# Changing a minibinder against a PqqD family protein

The target is a PqqD family protein from Gammaproteobacteria bacterium RIFCSPHIGHO2_12_FULL_37_34, and the sequence used may be a single domain of it.

Target sequence: MSNQTALTAQTQLMRNPDIFSSEIDENLVVMDMEGNYFALNLTAQTIWELLENPCSYEQLLKYLFKTYDIESQPCRLDVETFLTDMLQYKLILARNS

Starting binder, 83 residues: SNGPYYRFRFEANIFEIKEKYGDKAEEAEKIALNAIREILKLIDKYGDTEDEKEYEKIEEKVEKVAEEAEKKIEKEVEKLEKQ

The predicted pose of the binder on its target:
Amino acid sequence: MSNQTALTAQTQLMRNPDIFSSEIDENLVVMDMEGNYFALNLTAQTIWELLENPCSYEQLLKYLFKTYDIESQPCRLDVETFLTDMLQYKLILARNS
Amino acid sequence: SNGPYYRFRFEANIFEIKEKYGDKAEEAEKIALNAIREILKLIDKYGDTEDEKEYEKIEEKVEKVAEEAEKKIEKEVEKLEKQ
Repeated sequence: MSNQTALTAQTQLMRNPDIFSSEIDENLVVMDMEGNYFALNLTAQTIWELLENPCSYEQLLKYLFKTYDIESQPCRLDVETFLTDMLQYKLILARNS
Repeated sequence: SNGPYYRFRFEANIFEIKEKYGDKAEEAEKIALNAIREILKLIDKYGDTEDEKEYEKIEEKVEKVAEEAEKKIEKEVEKLEKQ
């Protein structure tokens, strides 16, 4: 039973400070200390950049929708799946504060 | 489209190598960076294929690039350990 996968509008999200990132050519790559490397696509890179400072899930979605027109907006389910995976890999942290 | 990210394994921990050897890790870091660039090109060039057989070939090539770089980095670390 993992409580790291439950996202509500008020869930605070932040980068895990133990995760390192590097821009390689025009791609963002994030790395954990166990040898997993993640080459982020453009949407995921935008999410990572938005989490430079902690923000709520609701606010993150608002920022994402502001950066896309309606027809190109990322699917909420795809964003939720990405964040859930990042939480499982501990690339980001979630908290209720 | 491979979803929001592409995950790959790279068993050379460049963060630990850089922390231990500082500027002496420059060659190992260069090898890792070049491998990651090649992997990113493979993902970009072929990542949208819907052909499952081609996708498997891309994954095999990514793994081979990572493994070859890991070997080179291991040799560089051995040189540093002998200094």

The site centers on a target strand that includes Tyr37, Phe38 and Ala39, and the binder's first strand pairs with it. Nearby are a helical patch around the target's Asp85 and Tyr89 and a stretch from Ile24 to Val29, which meets the binder's second helix.

All structures and outcomes here are computer predictions, not measurements. Each design is compared with the current lead, the best so far, which at first is the starting binder.

## Phe10→Leu

What happens when leucine replaces an aromatic ring in the binder's first strand?

Result: The change is predicted to be neutral and is not kept. Leucine packs against the target's Tyr37 as phenylalanine does. The backbone hydrogen bond to target Gly35 disappears, as does binder Arg9's packing on Gly35 and Asn36, at no evident cost.

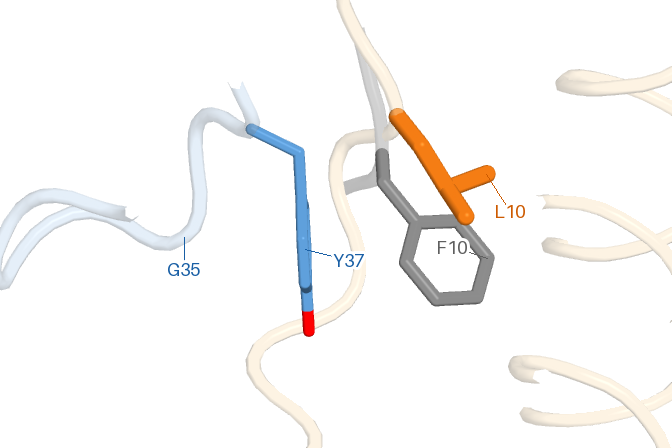
Phe10→Leu, with the old side chain in gray, the new one in orange and target residues Gly35 and Tyr37 in blue. Each close-up shows one of several predicted models, with close polar atoms joined by dashes; the discussion ignores those that don't recur across predictions.

## Tyr5→Phe

Does it matter if this tyrosine, early in the same strand, loses its hydroxyl?

Result: This design outperforms the starting binder in silico and becomes the current lead. Both rings touch the target's Phe38, Leu40 and Asp85, but phenylalanine trades Phe82 for Met86, Tyr89 and Leu91. Binder Arg9 stops packing on target Asn36. The ring's surroundings are largely hydrophobic, so it probably settles more easily without a polar tip.

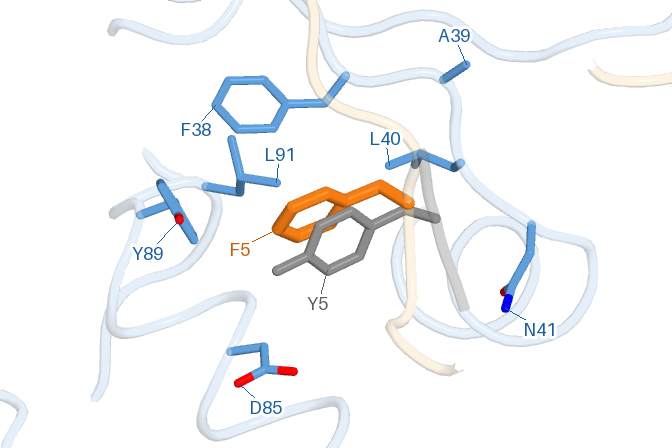
Tyr5→Phe among target residues including Phe38, Leu40, Asp85, Tyr89 and Leu91.

## Ile43→Met

How does a flexible methionine fare in place of a branched residue in the second helix?

Result: It is predicted to be strongly deleterious, and Ile43 stays. Isoleucine only grazes the target's Ala39, and methionine makes no lasting target contact. So small a difference hardly explains the drop; isoleucine may instead support the binder's own fold.

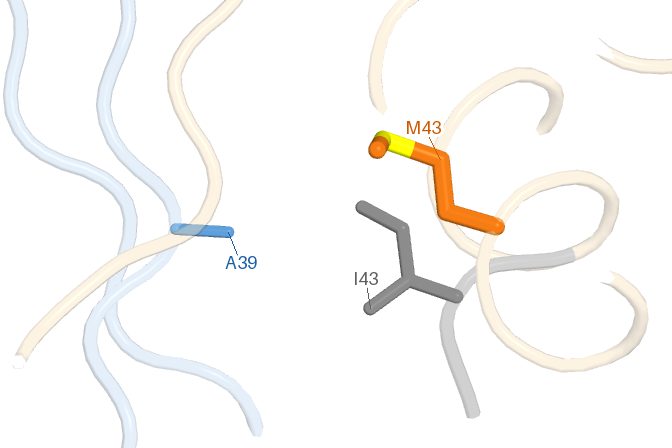
Ile43→Met near target Ala39.

## Ile14→Val

What follows from trimming one carbon from this side chain in the first helix?

Result: The design underperforms the current lead in silico and is set aside. Either residue just brushes the target's Tyr37, so the contacts offer no explanation. Valine might leave a small gap within the binder.

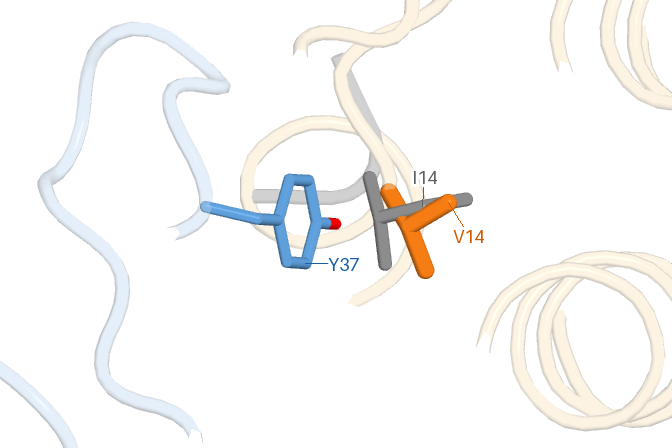
Ile14→Val near target Tyr37.

## Phe5→Met

Can a hydrophobic chain stand in for the ring at binder position 5?

Result: Methionine is predicted to be deleterious, so Phe5 remains. It reaches the same target residues, which suggests that a flat, rigid shape matters as well as hydrophobicity. Elsewhere, binder Ala12 gains a backbone hydrogen bond to target Tyr37, while binder Asn13 and Phe15 lose touch with target Met33; these shifts may also contribute.

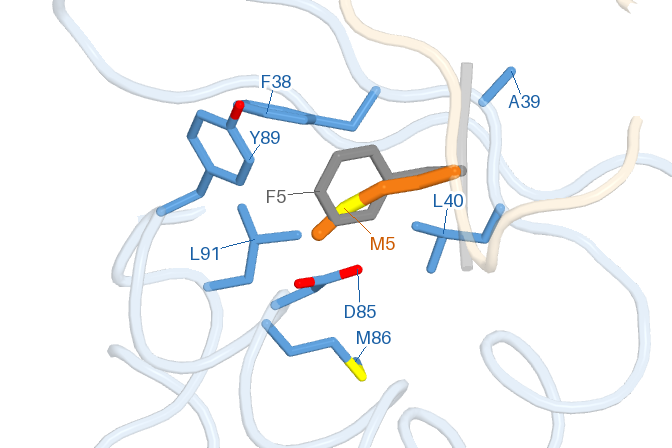
Phe5→Met with target Phe38, Leu40, Asp85, Met86, Tyr89 and Leu91.

## Phe15→Pro

What does proline do near the start of the first helix?

Result: The prediction is neutral, leaving the current lead in place. Phenylalanine rests on the target's Phe20 and Met33, whereas proline has no stable partner there. Binder Asn13 also loses its hydrogen bond to the Met33 backbone. This edge of the interface appears dispensable, and helices often tolerate proline in their first turn.

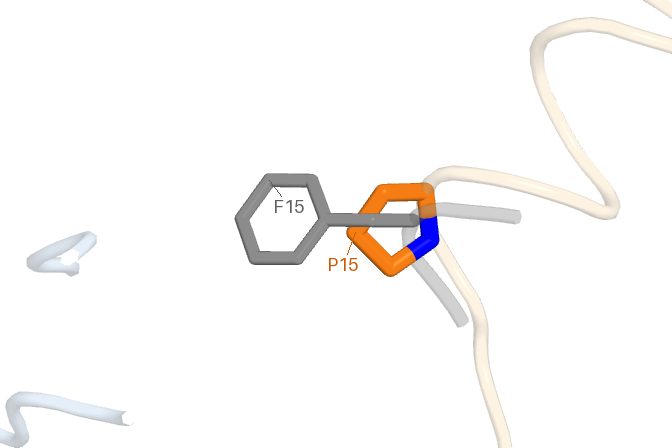
Phe15→Pro, with the old binder laid onto the new pose and no target residue close enough to draw.

## Leu40→Phe

How does the second helix respond to a larger hydrophobic residue here?

Result: In silico, this design underperforms, and the change is dropped. Leucine sits against the target's Ile24, Asn27 and Val29. Phenylalanine gives up Ile24 and adds Leu28 and Ala39, while binder Ile36 picks up Val29. Despite the new contacts, the ring probably fits this surface less well.

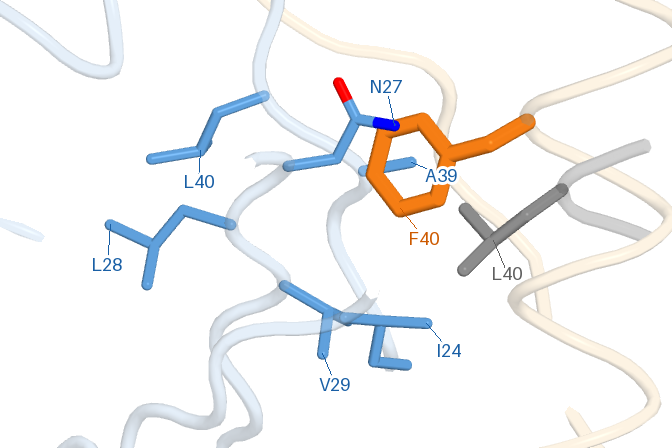
Leu40→Phe with target Ile24, Asn27, Leu28, Val29 and Ala39.

## Leu33→Ile

What if a leucine in the second helix is swapped for its isomer?

Result: A neutral outcome is predicted, and Leu33 is retained. Leucine's packing on the target's Ile24 fades to a light touch with isoleucine. Binder Asn13 and Phe15 lose target Met33, while binder Arg9 regains packing on Asn36. Close contact from position 33 seems not to be essential.

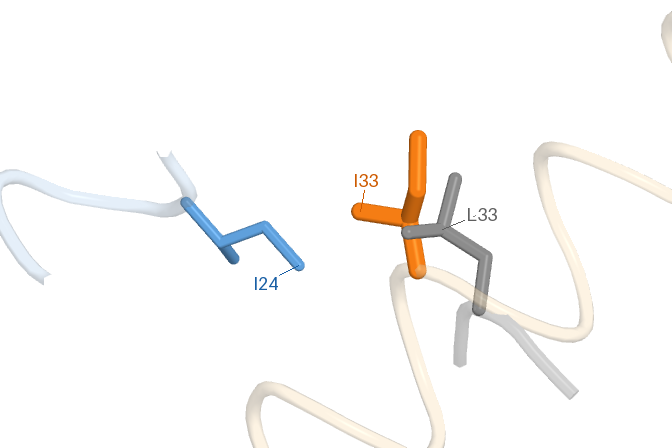
Leu33→Ile beside target Ile24.

## Phe5→Ile

How does isoleucine, a common strand residue, do at binder position 5?

Result: The design underperforms by a wide margin in silico and is discarded. Phenylalanine nestles between the target's strand and helix, but with isoleucine the complex cannot be modelled reliably, so its contacts are unknown. A shorter side chain that branches near the backbone may be unable to fill the ring's space.

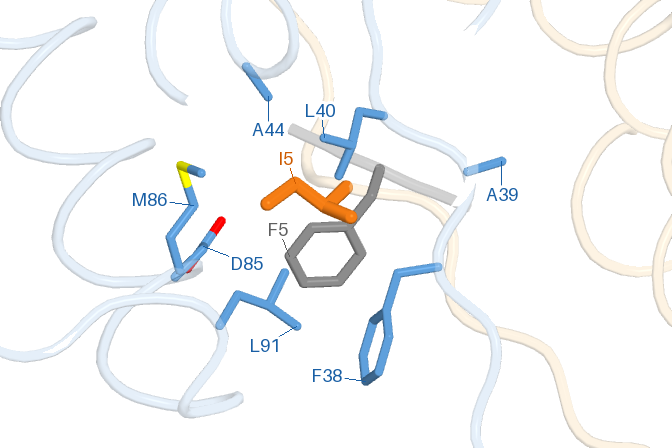
Phe5→Ile in an uncertain pose, with target residues including Phe38, Leu40, Met86 and Leu91.

## Ala32→Asn

What comes of putting a polar amide in place of this alanine in the second helix?

Result: The change is predicted to be strongly beneficial, and this design, which also carries Phe5, becomes the current lead. Alanine has no persistent target contact, while asparagine hydrogen-bonds to the target's Tyr37. Binder Phe8, Phe10 and Ile36 already pack against that tyrosine, so the new bond plausibly helps secure the helix over the paired strands.

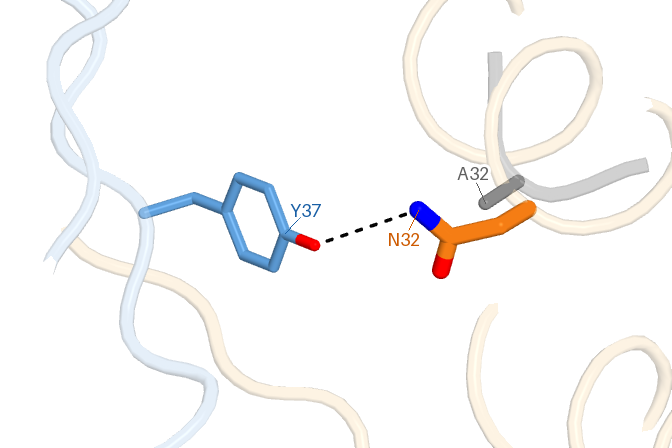
Ala32→Asn beside target Tyr37.

## Phe10→Tyr

What is the effect of adding a hydroxyl to the binder's ring at position 10?

Result: Tyrosine is predicted to be highly deleterious and is not adopted. It still packs on the target's Tyr37 but loses the backbone hydrogen bond to Gly35. Leucine loses that bond without penalty, albeit in the starting binder, so the likelier cause is the hydroxyl, which may be crowded or buried without a partner.

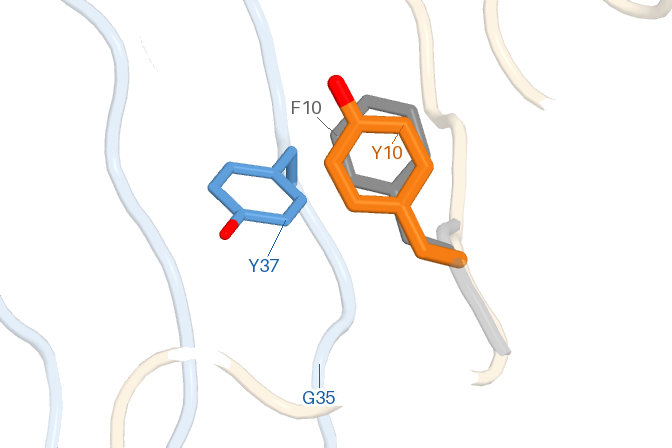
Phe10→Tyr with target Gly35 and Tyr37.

## Arg9→His

How does histidine compare with a long, charged arginine in the first strand?

Result: The two come out about level in silico, so Arg9 stays. Arginine hydrogen-bonds to the backbone of the target's Glu34. Histidine instead packs on Gly35 and bonds to its backbone and to Asn36. One set of polar contacts apparently substitutes for the other.

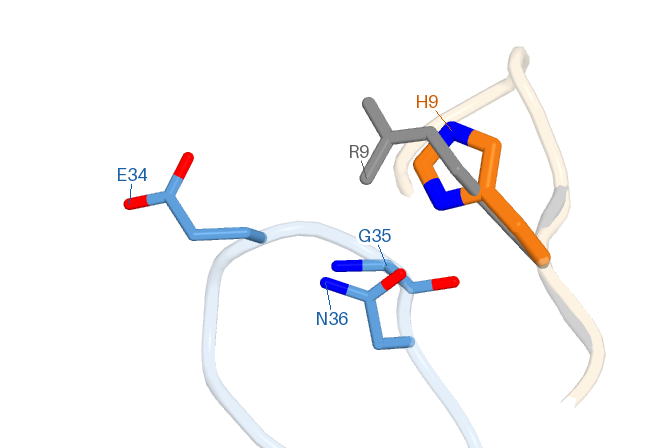
Arg9→His with target Glu34, Gly35 and Asn36.

## Tyr6→Phe

Does removing the hydroxyl from this strand tyrosine alter the prediction?

Result: The change is predicted to be neutral, and the current lead stands. Both residues form a backbone hydrogen bond with the target's Ala39, an interaction that does not involve the hydroxyl.

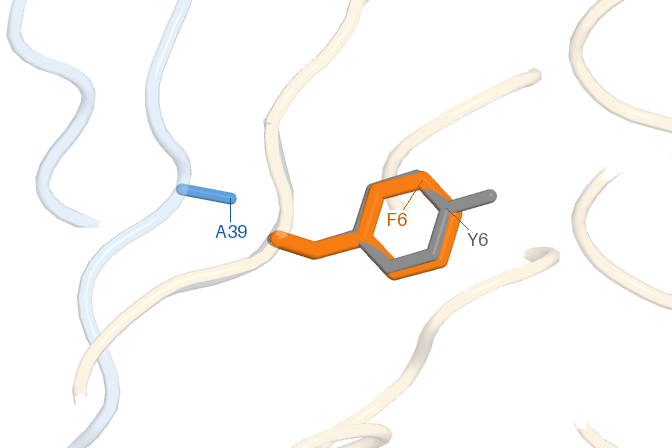
Tyr6→Phe beside target Ala39.

## Asp23→Glu

What happens when an acidic side chain in the second helix grows by one carbon?

Result: This design neither outperforms nor underperforms in silico, and Asp23 is kept. Neither residue has a regular contact with the target, and the charge is the same, so the interface is probably unaffected.

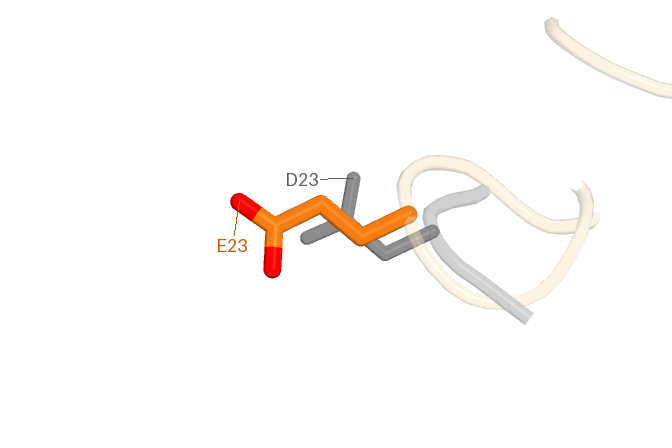
Asp23→Glu, with no target residue near enough to show.

## Phe10→Met

How does methionine fare at binder position 10?

Result: It is predicted to be neutral and is not carried forward. Methionine preserves both the packing on the target's Tyr37 and the backbone hydrogen bond with Gly35. Together with the leucine and tyrosine designs, this suggests that the position needs a nonpolar side chain, though not necessarily a ring.

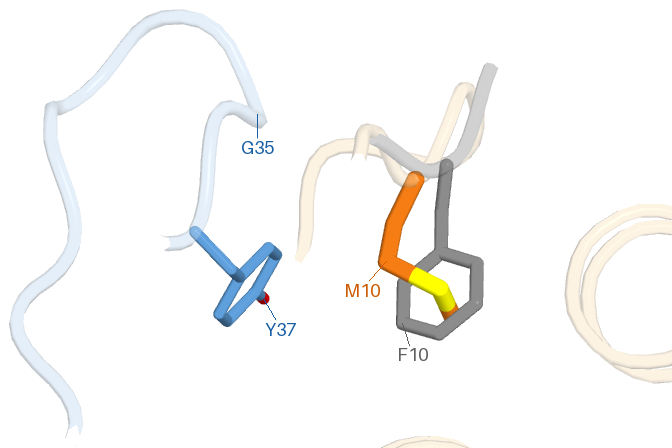
Phe10→Met with target Gly35 and Tyr37.

## Pro4→Arg

What does arginine do in the loop leading into the first strand?

Result: The change is predicted to be deleterious, so Pro4 remains. Proline makes a backbone hydrogen bond with the target's Asn41 and packs on Phe82, Asp85 and Met86. Arginine keeps only a glancing contact with Asn41. Proline's compact ring likely both fits the target helix and holds the loop in position.

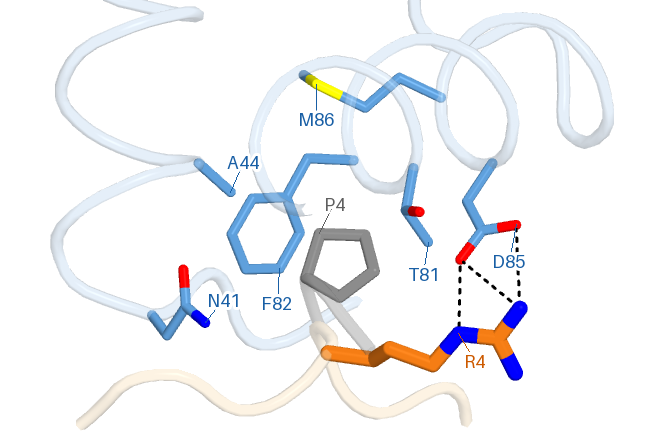
Pro4→Arg with target residues including Asn41, Phe82, Asp85 and Met86.

## The final design

The best design overall carries Tyr5→Phe + Ala32→Asn. It far outperforms the starting binder in silico, and its interface is predicted with confidence.

Final sequence: SNGPFYRFRFEANIFEIKEKYGDKAEEAEKINLNAIREILKLIDKYGDTEDEKEYEKIEEKVEKVAEEAEKKIEKEVEKLEKQ

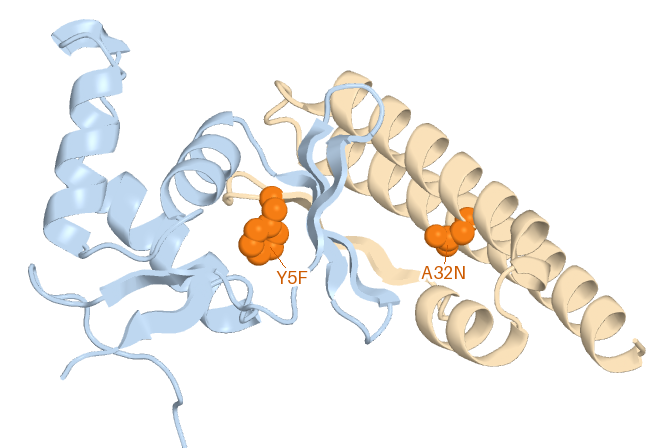
The whole final complex, with the target in pale blue, the binder in pale orange and the changed side chains as orange spheres.

## What this target wants

The predictions favor a binder that pairs a strand with the target's, with binder Pro4, Tyr6, Phe8 and Phe10 making backbone hydrogen bonds to Asn41, Ala39, Tyr37 and Gly35. At one end, they favor proline at position 4 and phenylalanine at position 5, which fills the hydrophobic patch around target Phe38, Leu40, Met86, Tyr89 and Leu91. Target Tyr37 is best served by a nonpolar residue at binder position 10 and a hydrogen-bonding asparagine at 32.

In the second helix, leucine is preferred to phenylalanine at position 40. Binder Ile36 packs on target Ile24 and Tyr37, and Arg37 forms a salt bridge with Asp25, though neither is tested by a change. Binder positions 6, 9, 15, 23 and 33 tolerate the substitutions tried.

The predictions argue against tyrosine at binder positions 5 and 10, nonaromatic residues at 5 and arginine at 4. They also favor keeping Ile14 and Ile43, which matter despite having little contact with the target.